# A minibinder against a MarR-type helix-turn-helix protein

The starting design was a 93-residue minibinder with four helices, set against an HTH marR-type domain-containing protein from Oscillospiraceae.

Target sequence: MLKVDRFGPVFKQIHDALEKNANSLLRADDLTMAQVHLLFLLEESPDGCYSLKELERRLRVAQSTMVGVVKRSAQKGFVECYGDPHDKRVKHVRITPEGRRICAAAQKHMGESEERFLKGISPAERALFLELLYKVLRNLS

Starting binder sequence: SDLSIKQLLKMLKNFLEYIKELYRNGADHFTIYTAFSAFKVTLRALIEELKKNGNYSADDKRELRRLLREFERVLKRNGSFGGLRRLLRELER

Folding the sequences together gives this model.
């Protein structure tokens, strides 16, 4: 198992370090990664809104998971929920101004973190690095 | 100088085809978003190389334009991603 110097152990060490860094960053903003994904998705929609079903589909999470994330996000004032005026079975989720603000702050902090751990790597090196990483990812998928 | 314009164009094409595959396979939003981000990183590297090297072929320019049009169609079909339209406008200048 551990008798060779292989890329697998390096990937695991990088993953563990990135996970620790991300958890620390999100805790400072009082966010979970699930909330970040929800807010990023809503921010990219033209009117800041998706139905609950659309969120489940796009994020590929179970309904109960999505309901929980939305509820917690609403409790913090990041989103608001309302029923569709023409179909009561449809629930809509819309990002609020505070949700947009915390989303922008999270994006900024994540960008700053990325610049820190990529320090000393040129734009061309970063592009090649990503290309190679995606080749590996596709081979594993 | 580490990567040629042709290599960067090929990398852009590879990412675009991968993004299209992700949509066809029903990948989650964040998986697709990160692939778009990788496309953006590669595109920025290409912009930097084009600024350093004013001597690029008409074929390369045509291929870049083709890739960007294809990418825009993917965005229209599947929704926009923040910041990418701004970057595309930068390149058209």
């Amino acid at each position: 198992m551990l008798k060779v110097d292989r890329f697998g152990p390096v990937f695991k060490q990088i993953h563990d370090a990135l996970e620790k860094n991300a958890n620390s960053l999100l805790r400072a903003d009082d966010l979970t990664m699930a909330q970040v994904h929800l807010l990023f998705l809503l921010e990219e929609s033209p009117d800041g809104c998706y139905s609950l079903k659309e969120l489940e589909r796009r994020l590929r999470v179970a309904q109960s998971t999505m309901v929980g994330v939305v509820k917690r996000s609403a409790q913090k004032g990041f989103v608001e929920c309302y029923g569709d005026p023409h179909d009561k079975r449809v629930k809509h989720v819309r990002i609020t101004p505070e949700g947009r603000r915390i989303c922008a702050a999270a994006q900024k902090h994540m960008g700053e973190s990325e610049e820190r751990f990529l320090k000393g790597i040129s734009p061309a090196e970063r592009a090649l690095f990503l290309e190679l990483l995606y080749k590996v990812l596709r081979n594993l998928s | 100088s580490d990567l040629s314009i042709k290599q960067l164009l090929k990398m852009l094409k590879n990412f675009l085809e991968y993004i299209k595959e992700l949509y066809r396979n029903g990948a989650d939003h964040f998986t697709i978003y990160t692939a778009f981000s990788a496309f953006k990183v590669t595109l920025r590297a290409l912009i930097e190389e084009l600024k350093k090297n004013g001597n690029y072929s008409a074929d390369d320019k045509r291929e870049l334009r083709r890739l960007l049009r294809e990418f825009e169609r993917v965005l229209k079909r599947n929704g926009s991603f923040g910041g990418l339209r701004r970057l595309l406008r930068e390149l058209e200048r």

All structures here were computed, and each gain or loss in binding is a prediction of how well the two chains fit, not a measurement.

The binder's first helix lay along the target's C-terminal helix. Binder M11 touched target A127 and E131, binder F15 and Y18 met target Y134, and binder E21 formed a salt bridge with target R138. The second helix ran alongside, with binder A38, V41, T42 and A45 covering the stretch from target Y134 back to P123. At a separate patch, binder H29 and F30 met target H37, L41, E44 and R58, while the preceding binder loop reached target R60.

Each mutant was built on the running best and compared with it. All changes refer to binder residues.

## The first helix and the flanks of the interface

The first mutant, M11V with Y33H, was predicted to leave binding about the same, so the starting design remained the running best. The shorter V11 kept its contact with target E131 but gave up A127, while H33 turned a marginal contact with target E44 into a hydrogen bond. Binder L3 and L8 also picked up contacts with target L128 and A124, respectively, to no net benefit.

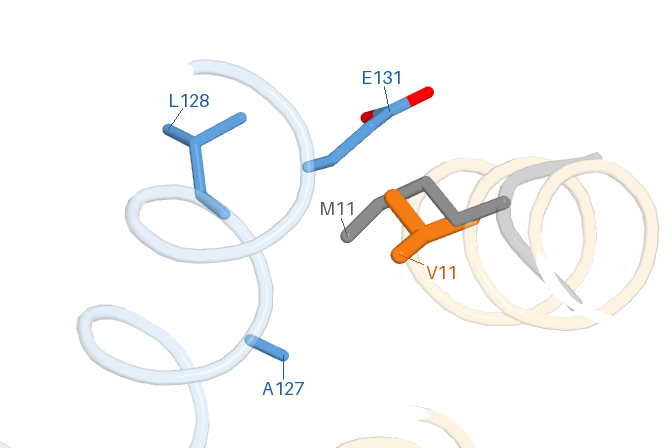
M11V near target A127, L128 and E131, with the old side chain in gray, the new one in orange and target residues in blue. Here and below, any dashes link polar atoms that lie close in one sampled model; only those that persist from model to model count as bonds in the text.

M11P with A45G was predicted to weaken binding severely. The original residues had rested against target A127, E131 and P123, but the mutant could not be placed reliably on the target. Proline removes a backbone hydrogen bond donor and glycine adds flexibility, so either may have unsettled a contact helix.

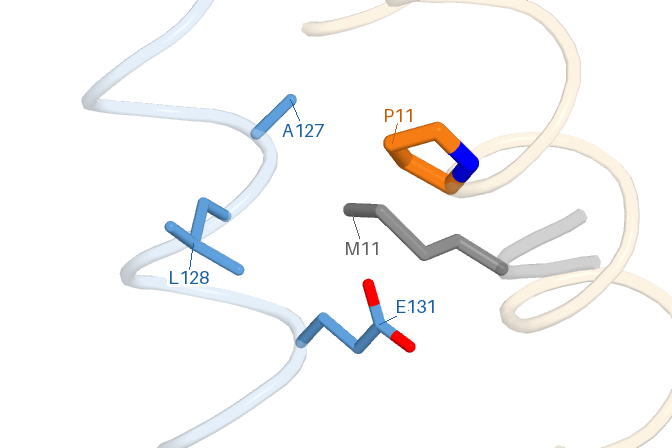
M11P with target A127, L128 and E131.

Combining E21Q, T42S, N78Q and F81W was also predicted to impair binding greatly, with no dependable binding arrangement. Q21 lacked the charge that had paired with target R138, S42 lacked a methyl group where threonine had met target A127, and W81 added bulk beside target E44. N78 had made no lasting contact. No one change could be singled out.

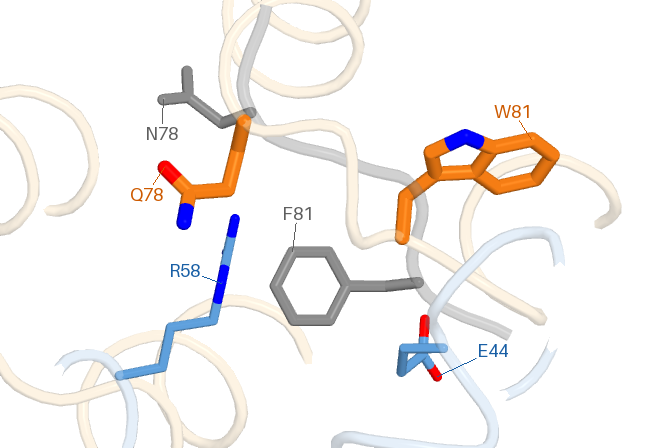
F81W and N78Q with target E44 and R58.

For A27L, A38L, F81Y and G82S together, the prediction was much weaker binding and an uncertain placement. A38 had sat against target L130 and Y134, where leucine may have been too large. The other changes enlarged residues near target R60 (position 27) and E44 (positions 81 and 82), and could also have contributed.

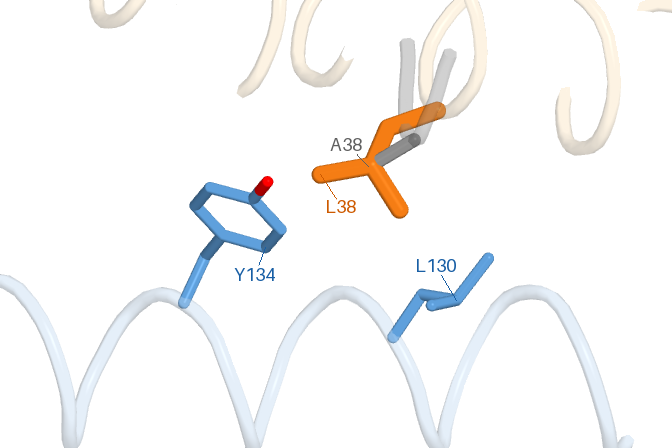
A38L with target L130 and Y134.

## The start of the second helix and its loop

M11V with H29F was predicted to strengthen binding, and this mutant became the running best. H29 had touched target L41 and R58 and hydrogen-bonded to E44. F29 gave up that bond but made nonpolar contact with target F40, L41, E44 and R58, keeping the backbone hydrogen bond to R58. Binder Y33 also settled against target F40.

V11 again touched only target E131. Since M11V had brought no gain when paired with Y33H, phenylalanine was the likelier source of the improvement. Its ring probably suited a patch lined by hydrophobic residues and the carbon stems of charged ones.

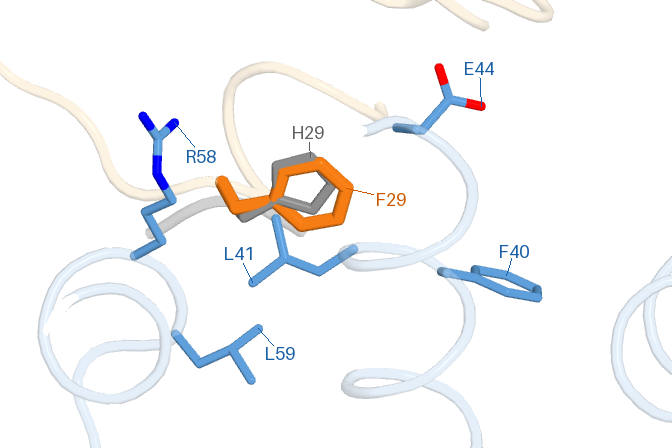
H29F with target F40, L41, E44, R58 and L59.

Adding Q7R and G26D was predicted to improve binding further, and both were carried forward. Q7 had made no consistent contact, whereas R7 lay against target L128 and formed a salt bridge with E131. In the loop, D26 kept glycine's backbone hydrogen bond to target R60 and added a salt bridge with R57. Each new charge met an opposite one, so either or both may have helped.

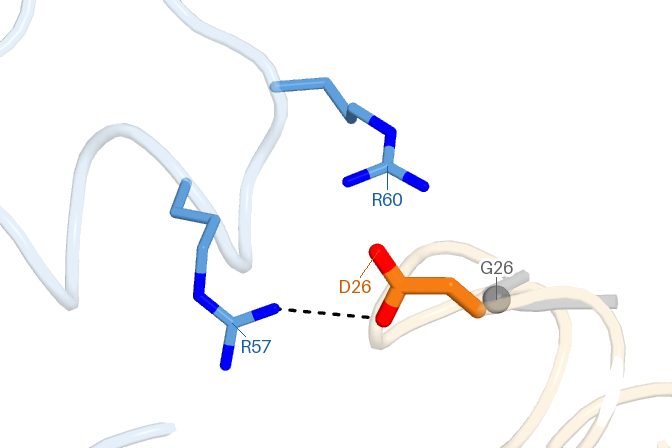
G26D with target R57 and R60.

## The face against the target's C-terminal helix

D26Y, A35S, A38L and E49N together were predicted to weaken binding sharply, and the mutant found no reliable position on the target. Y26 removed the charge that had paired with target R57, and L38 again put a larger side chain against target Y134. A35 and E49 had only grazed target Y134 and A124, respectively. The recurrence of A38L cast suspicion on it without proving it responsible.

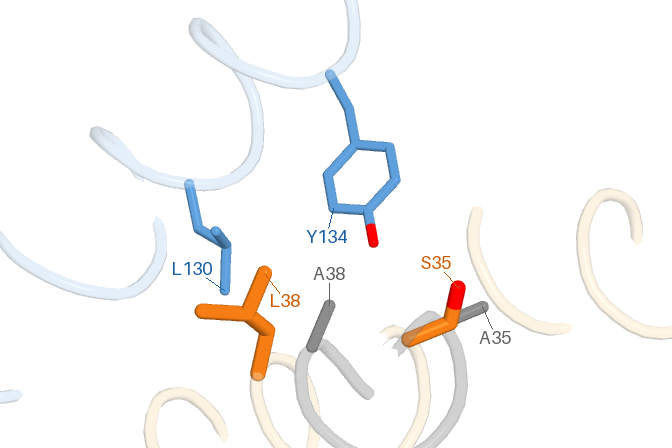
A38L and A35S, laid onto the earlier design's pose, with target L130 and Y134.

Y33F with A38F was likewise predicted to impair binding severely. F33 kept its contact with target F40 and added E44, while F38 touched target L130 as well as Y134. However, binder T34 lost its hydrogen bonds to target Y134. A ring in place of alanine may have crowded that tyrosine, although the missing hydroxyl at position 33 could also have mattered. Extra contacts did not guarantee a better fit.

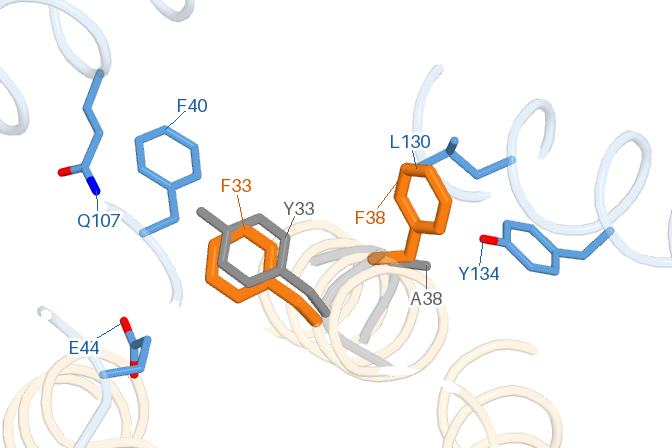
Y33F and A38F with target F40, E44, Q107, L130 and Y134.

Binding was predicted to weaken with F15W and A27Y. F15 had spanned target L130, E131 and Y134, but W15 retained only Y134. Binder R7 and Y18 also lost their contacts with target L128 and R138, respectively. Because Y27 stayed as peripheral to target R60 as alanine had been, a poor fit of the larger tryptophan ring seemed the more plausible cause.

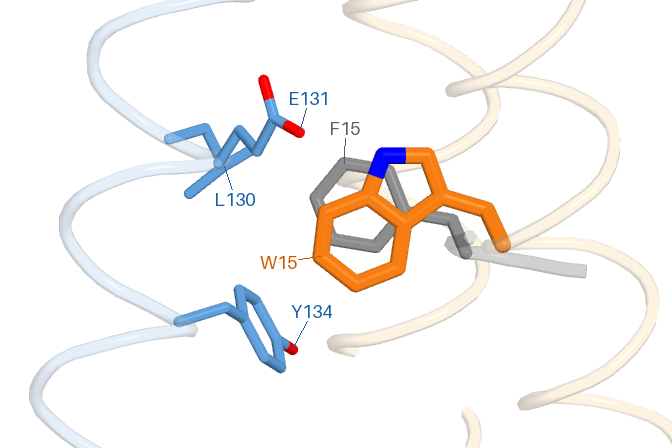
F15W with target L130, E131 and Y134.

The pair A45S and F81R was predicted to impair binding greatly. S45 stayed against target P123 and gained a hydrogen bond to its backbone, while R81 only skimmed target E44, where phenylalanine had made firm contact. Burying a polar hydroxyl or introducing arginine may have been costly, but the contacts did not explain so large a loss.

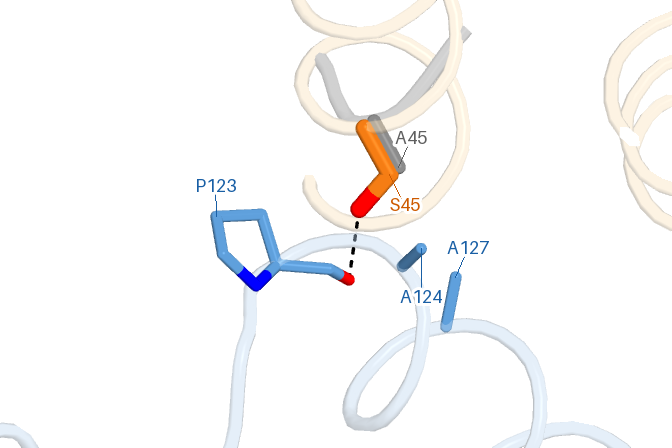
A45S with target P123, A124 and A127.

Much weaker binding was predicted for V11N, Y18W, E49W and G82H together. N11 added a hydrogen bond to target E131, the backbone of H82 bonded to target E44, and W49 lost a marginal contact with target A124. W18 kept target Y134 but exchanged R138 for L137. Meanwhile binder F15 lost target E131, binder T42 lost target A127, and binder T34 lost a hydrogen bond to target Y134. The new polar contacts apparently could not offset this wider disturbance.

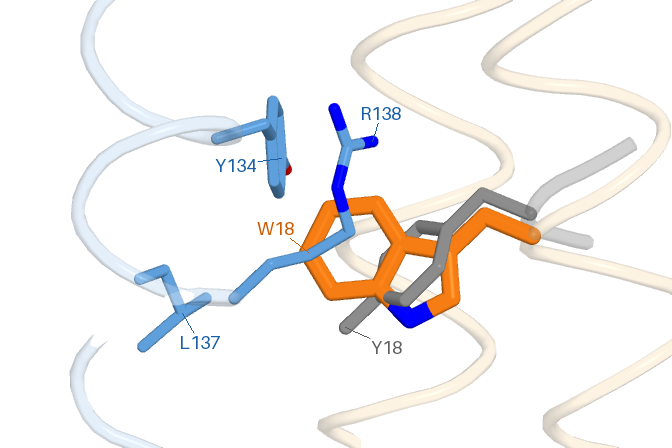
Y18W with target Y134, L137 and R138.

## The aromatic contacts and their neighbors

R7Q with F29Y was predicted to weaken binding. Returning to glutamine removed the contact with target L128 and the salt bridge with E131. Y29 kept target F40, L41 and the backbone bond to R58, but lost phenylalanine's close packing with target E44, R58 and L59. The added hydroxyl may have fitted poorly, though its effect could not be separated from the loss of arginine.

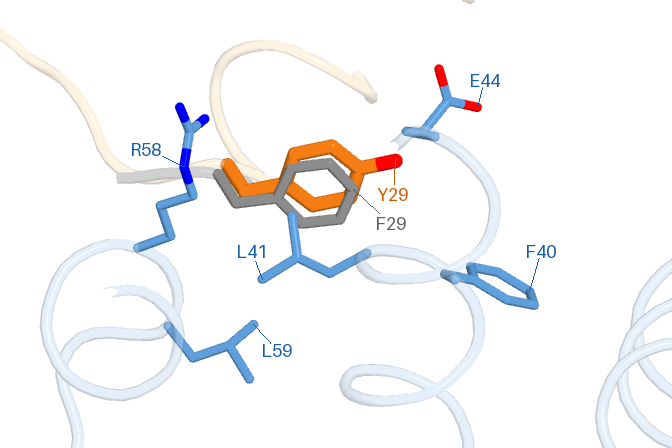
F29Y with target F40, L41, E44, R58 and L59.

F15D with A35I was predicted to impair binding severely. Neither new residue held a contact with the target, and the binder shifted. Binder Y33 and K40 found polar partners in target Q107 and E44, respectively, but binder V11, Y18 and D26 lost interactions. Aspartate probably suited position 15 badly, since it replaced a ring beside target L130 and Y134 with a short side chain carrying the same charge as target E131. The bulkier I35 may have added strain.

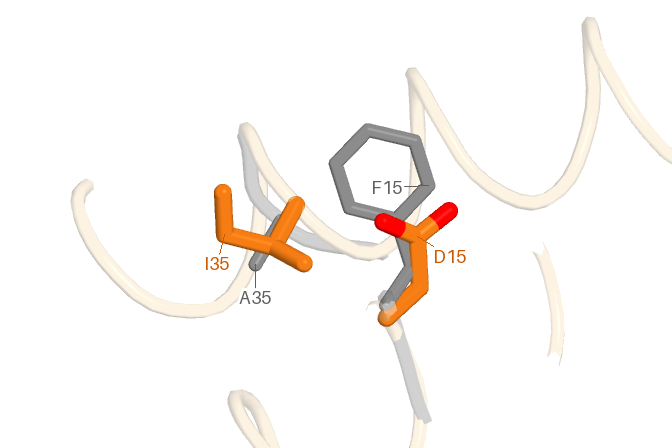
F15D and A35I, with the old binder laid onto the new pose and no target residue close enough to draw.

The combination of F30M, T34N, S80M and G83R was predicted to strengthen binding and became the running best. M30 kept phenylalanine's contacts with target H37 and F40 but not L59. N34 retained the backbone hydrogen bond to target Y134 while losing threonine's other bond to it, and M80, like serine, only brushed target E44. The clearest addition was R83, which formed a salt bridge with target E44 where glycine had offered nothing. That pairing plausibly helped, but it was not tested alone.

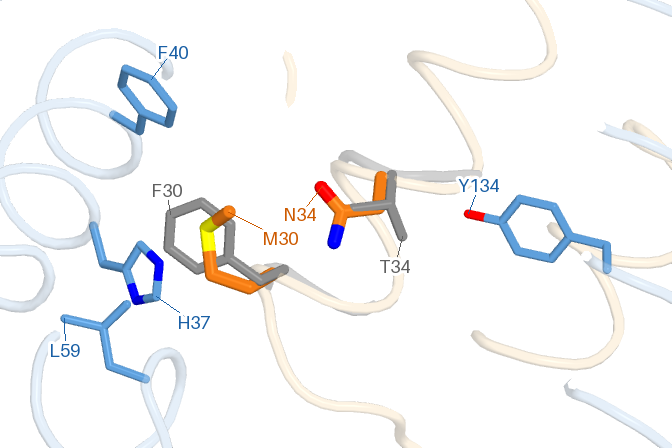
F30M and T34N with target H37, F40, L59 and Y134.

## The rim of the interface

E48H with F81A was predicted to leave binding essentially unchanged and was not kept. H48 rested on target P123 as glutamate had. A81 lost contact with target E44, while binder R83 drew closer against that residue. The ring at position 81 thus seemed dispensable, at least with R83 present.

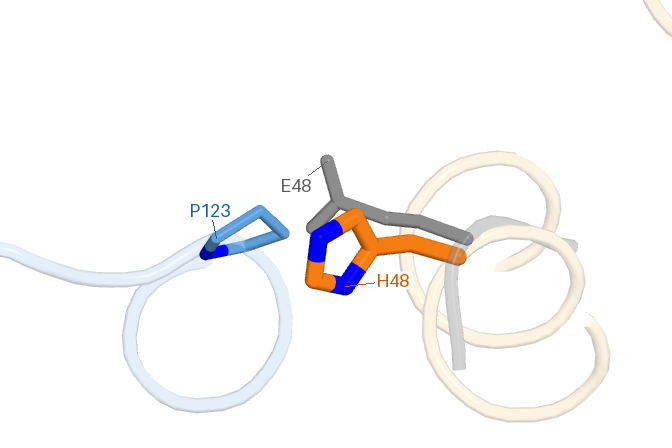
E48H with target P123.

Pairing A27E with E48H made no appreciable difference to predicted binding. H48 again preserved the contact with target P123. E27 remained at the fringe of target R60 and formed no salt bridge, despite their opposite charges.

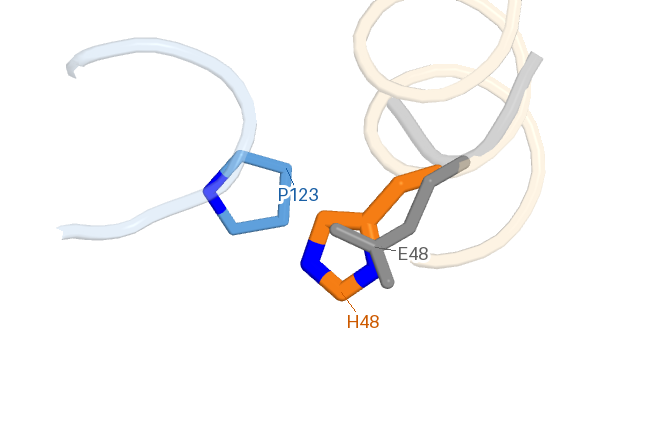
E48H beside target P123.

R24E with A27E was also predicted neither to strengthen nor to weaken binding. Position 24, in the first helix, had no lasting target contact with either charge, and E27 again only grazed target R60. Binder L8 lost its contact with target A124 without evident cost.

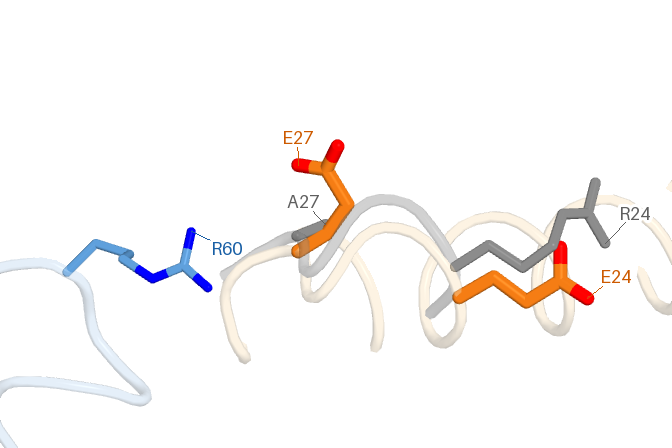
A27E and R24E with target R60.

With R24E and R77K, predicted binding held steady. Neither position engaged the target before or after, which probably explains why both a charge reversal and a conservative swap were tolerated.

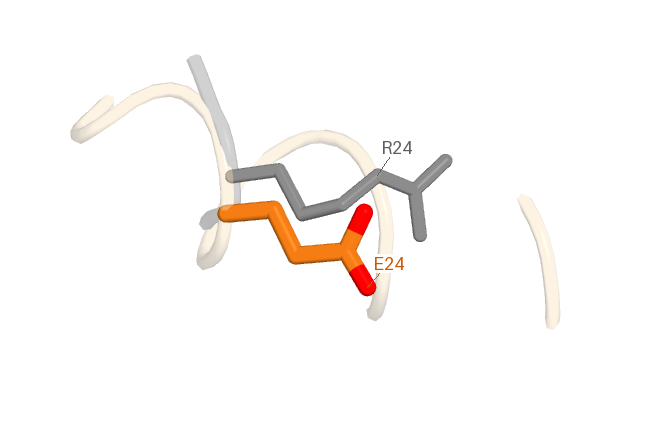
R24E, with no target residue close enough to draw.

A27E with L88I was predicted to bind about as well as the running best, which stayed in place. E27 was still marginal to target R60, and position 88, in the fourth helix, made no stable target contact as either leucine or isoleucine.

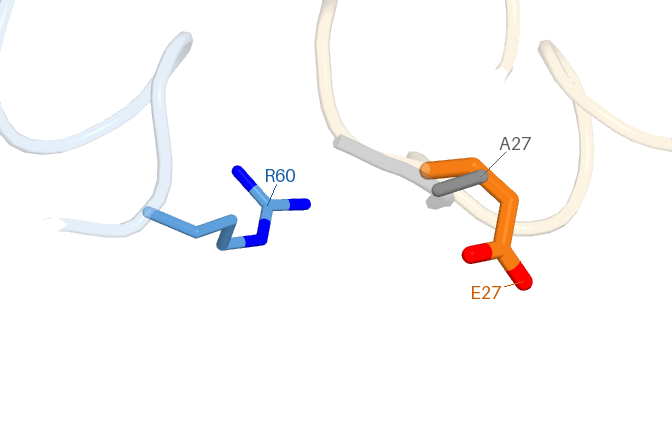
A27E with target R60.

## The whole interface

The best design overall carried Q7R, M11V, G26D, H29F, F30M, T34N, S80M and G83R. It was predicted to bind far more strongly than the starting design, with a confidently modelled interface.

Final binder sequence: SDLSIKRLLKVLKNFLEYIKELYRNDADFMTIYNAFSAFKVTLRALIEELKKNGNYSADDKRELRRLLREFERVLKRNGMFGRLRRLLRELER

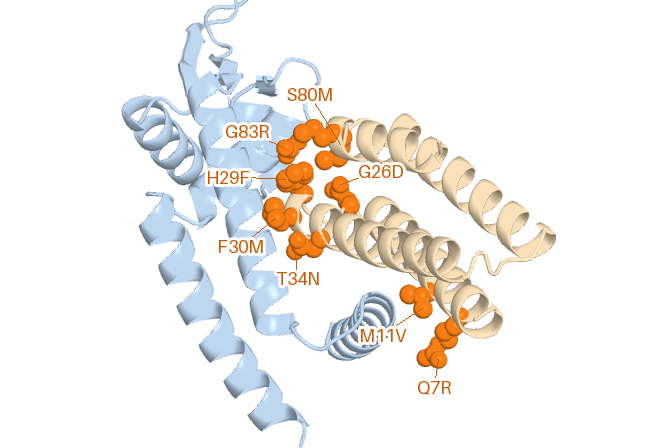
The final complex, with the target in pale blue, the binder in pale orange and the side chains that differ from the start as orange spheres.

The predictions favored a binder that covered two patches. Against target L130, E131, Y134 and R138, they favored F15 and Y18, supported by a hydrogen bond from N14 and a salt bridge from E21. Compact residues at binder positions 38, 42 and 45 followed the same target helix toward P123. At the patch around target F40, L41 and L59, they favored phenylalanine at binder position 29, with M30 and Y33 alongside.

Around these patches, the favored designs carried complementary charges: binder D26 near target R57 and R60, and binder R83 against target E44. Binder R7 lay on target L128, although its earlier salt bridge with E131 was absent from the final model. Binder positions 24, 27, 48, 77 and 88 accepted some substitutions with little effect.

Because changes came in groups, the cautions are inferences. The predictions argued against bulk at binder position 38, tryptophan at 15 or 18, aspartate at 15, and proline or glycine substitutions in the contact helices. They favored preserving the close fit around target Y134 over adding hydrogen bonds at its expense.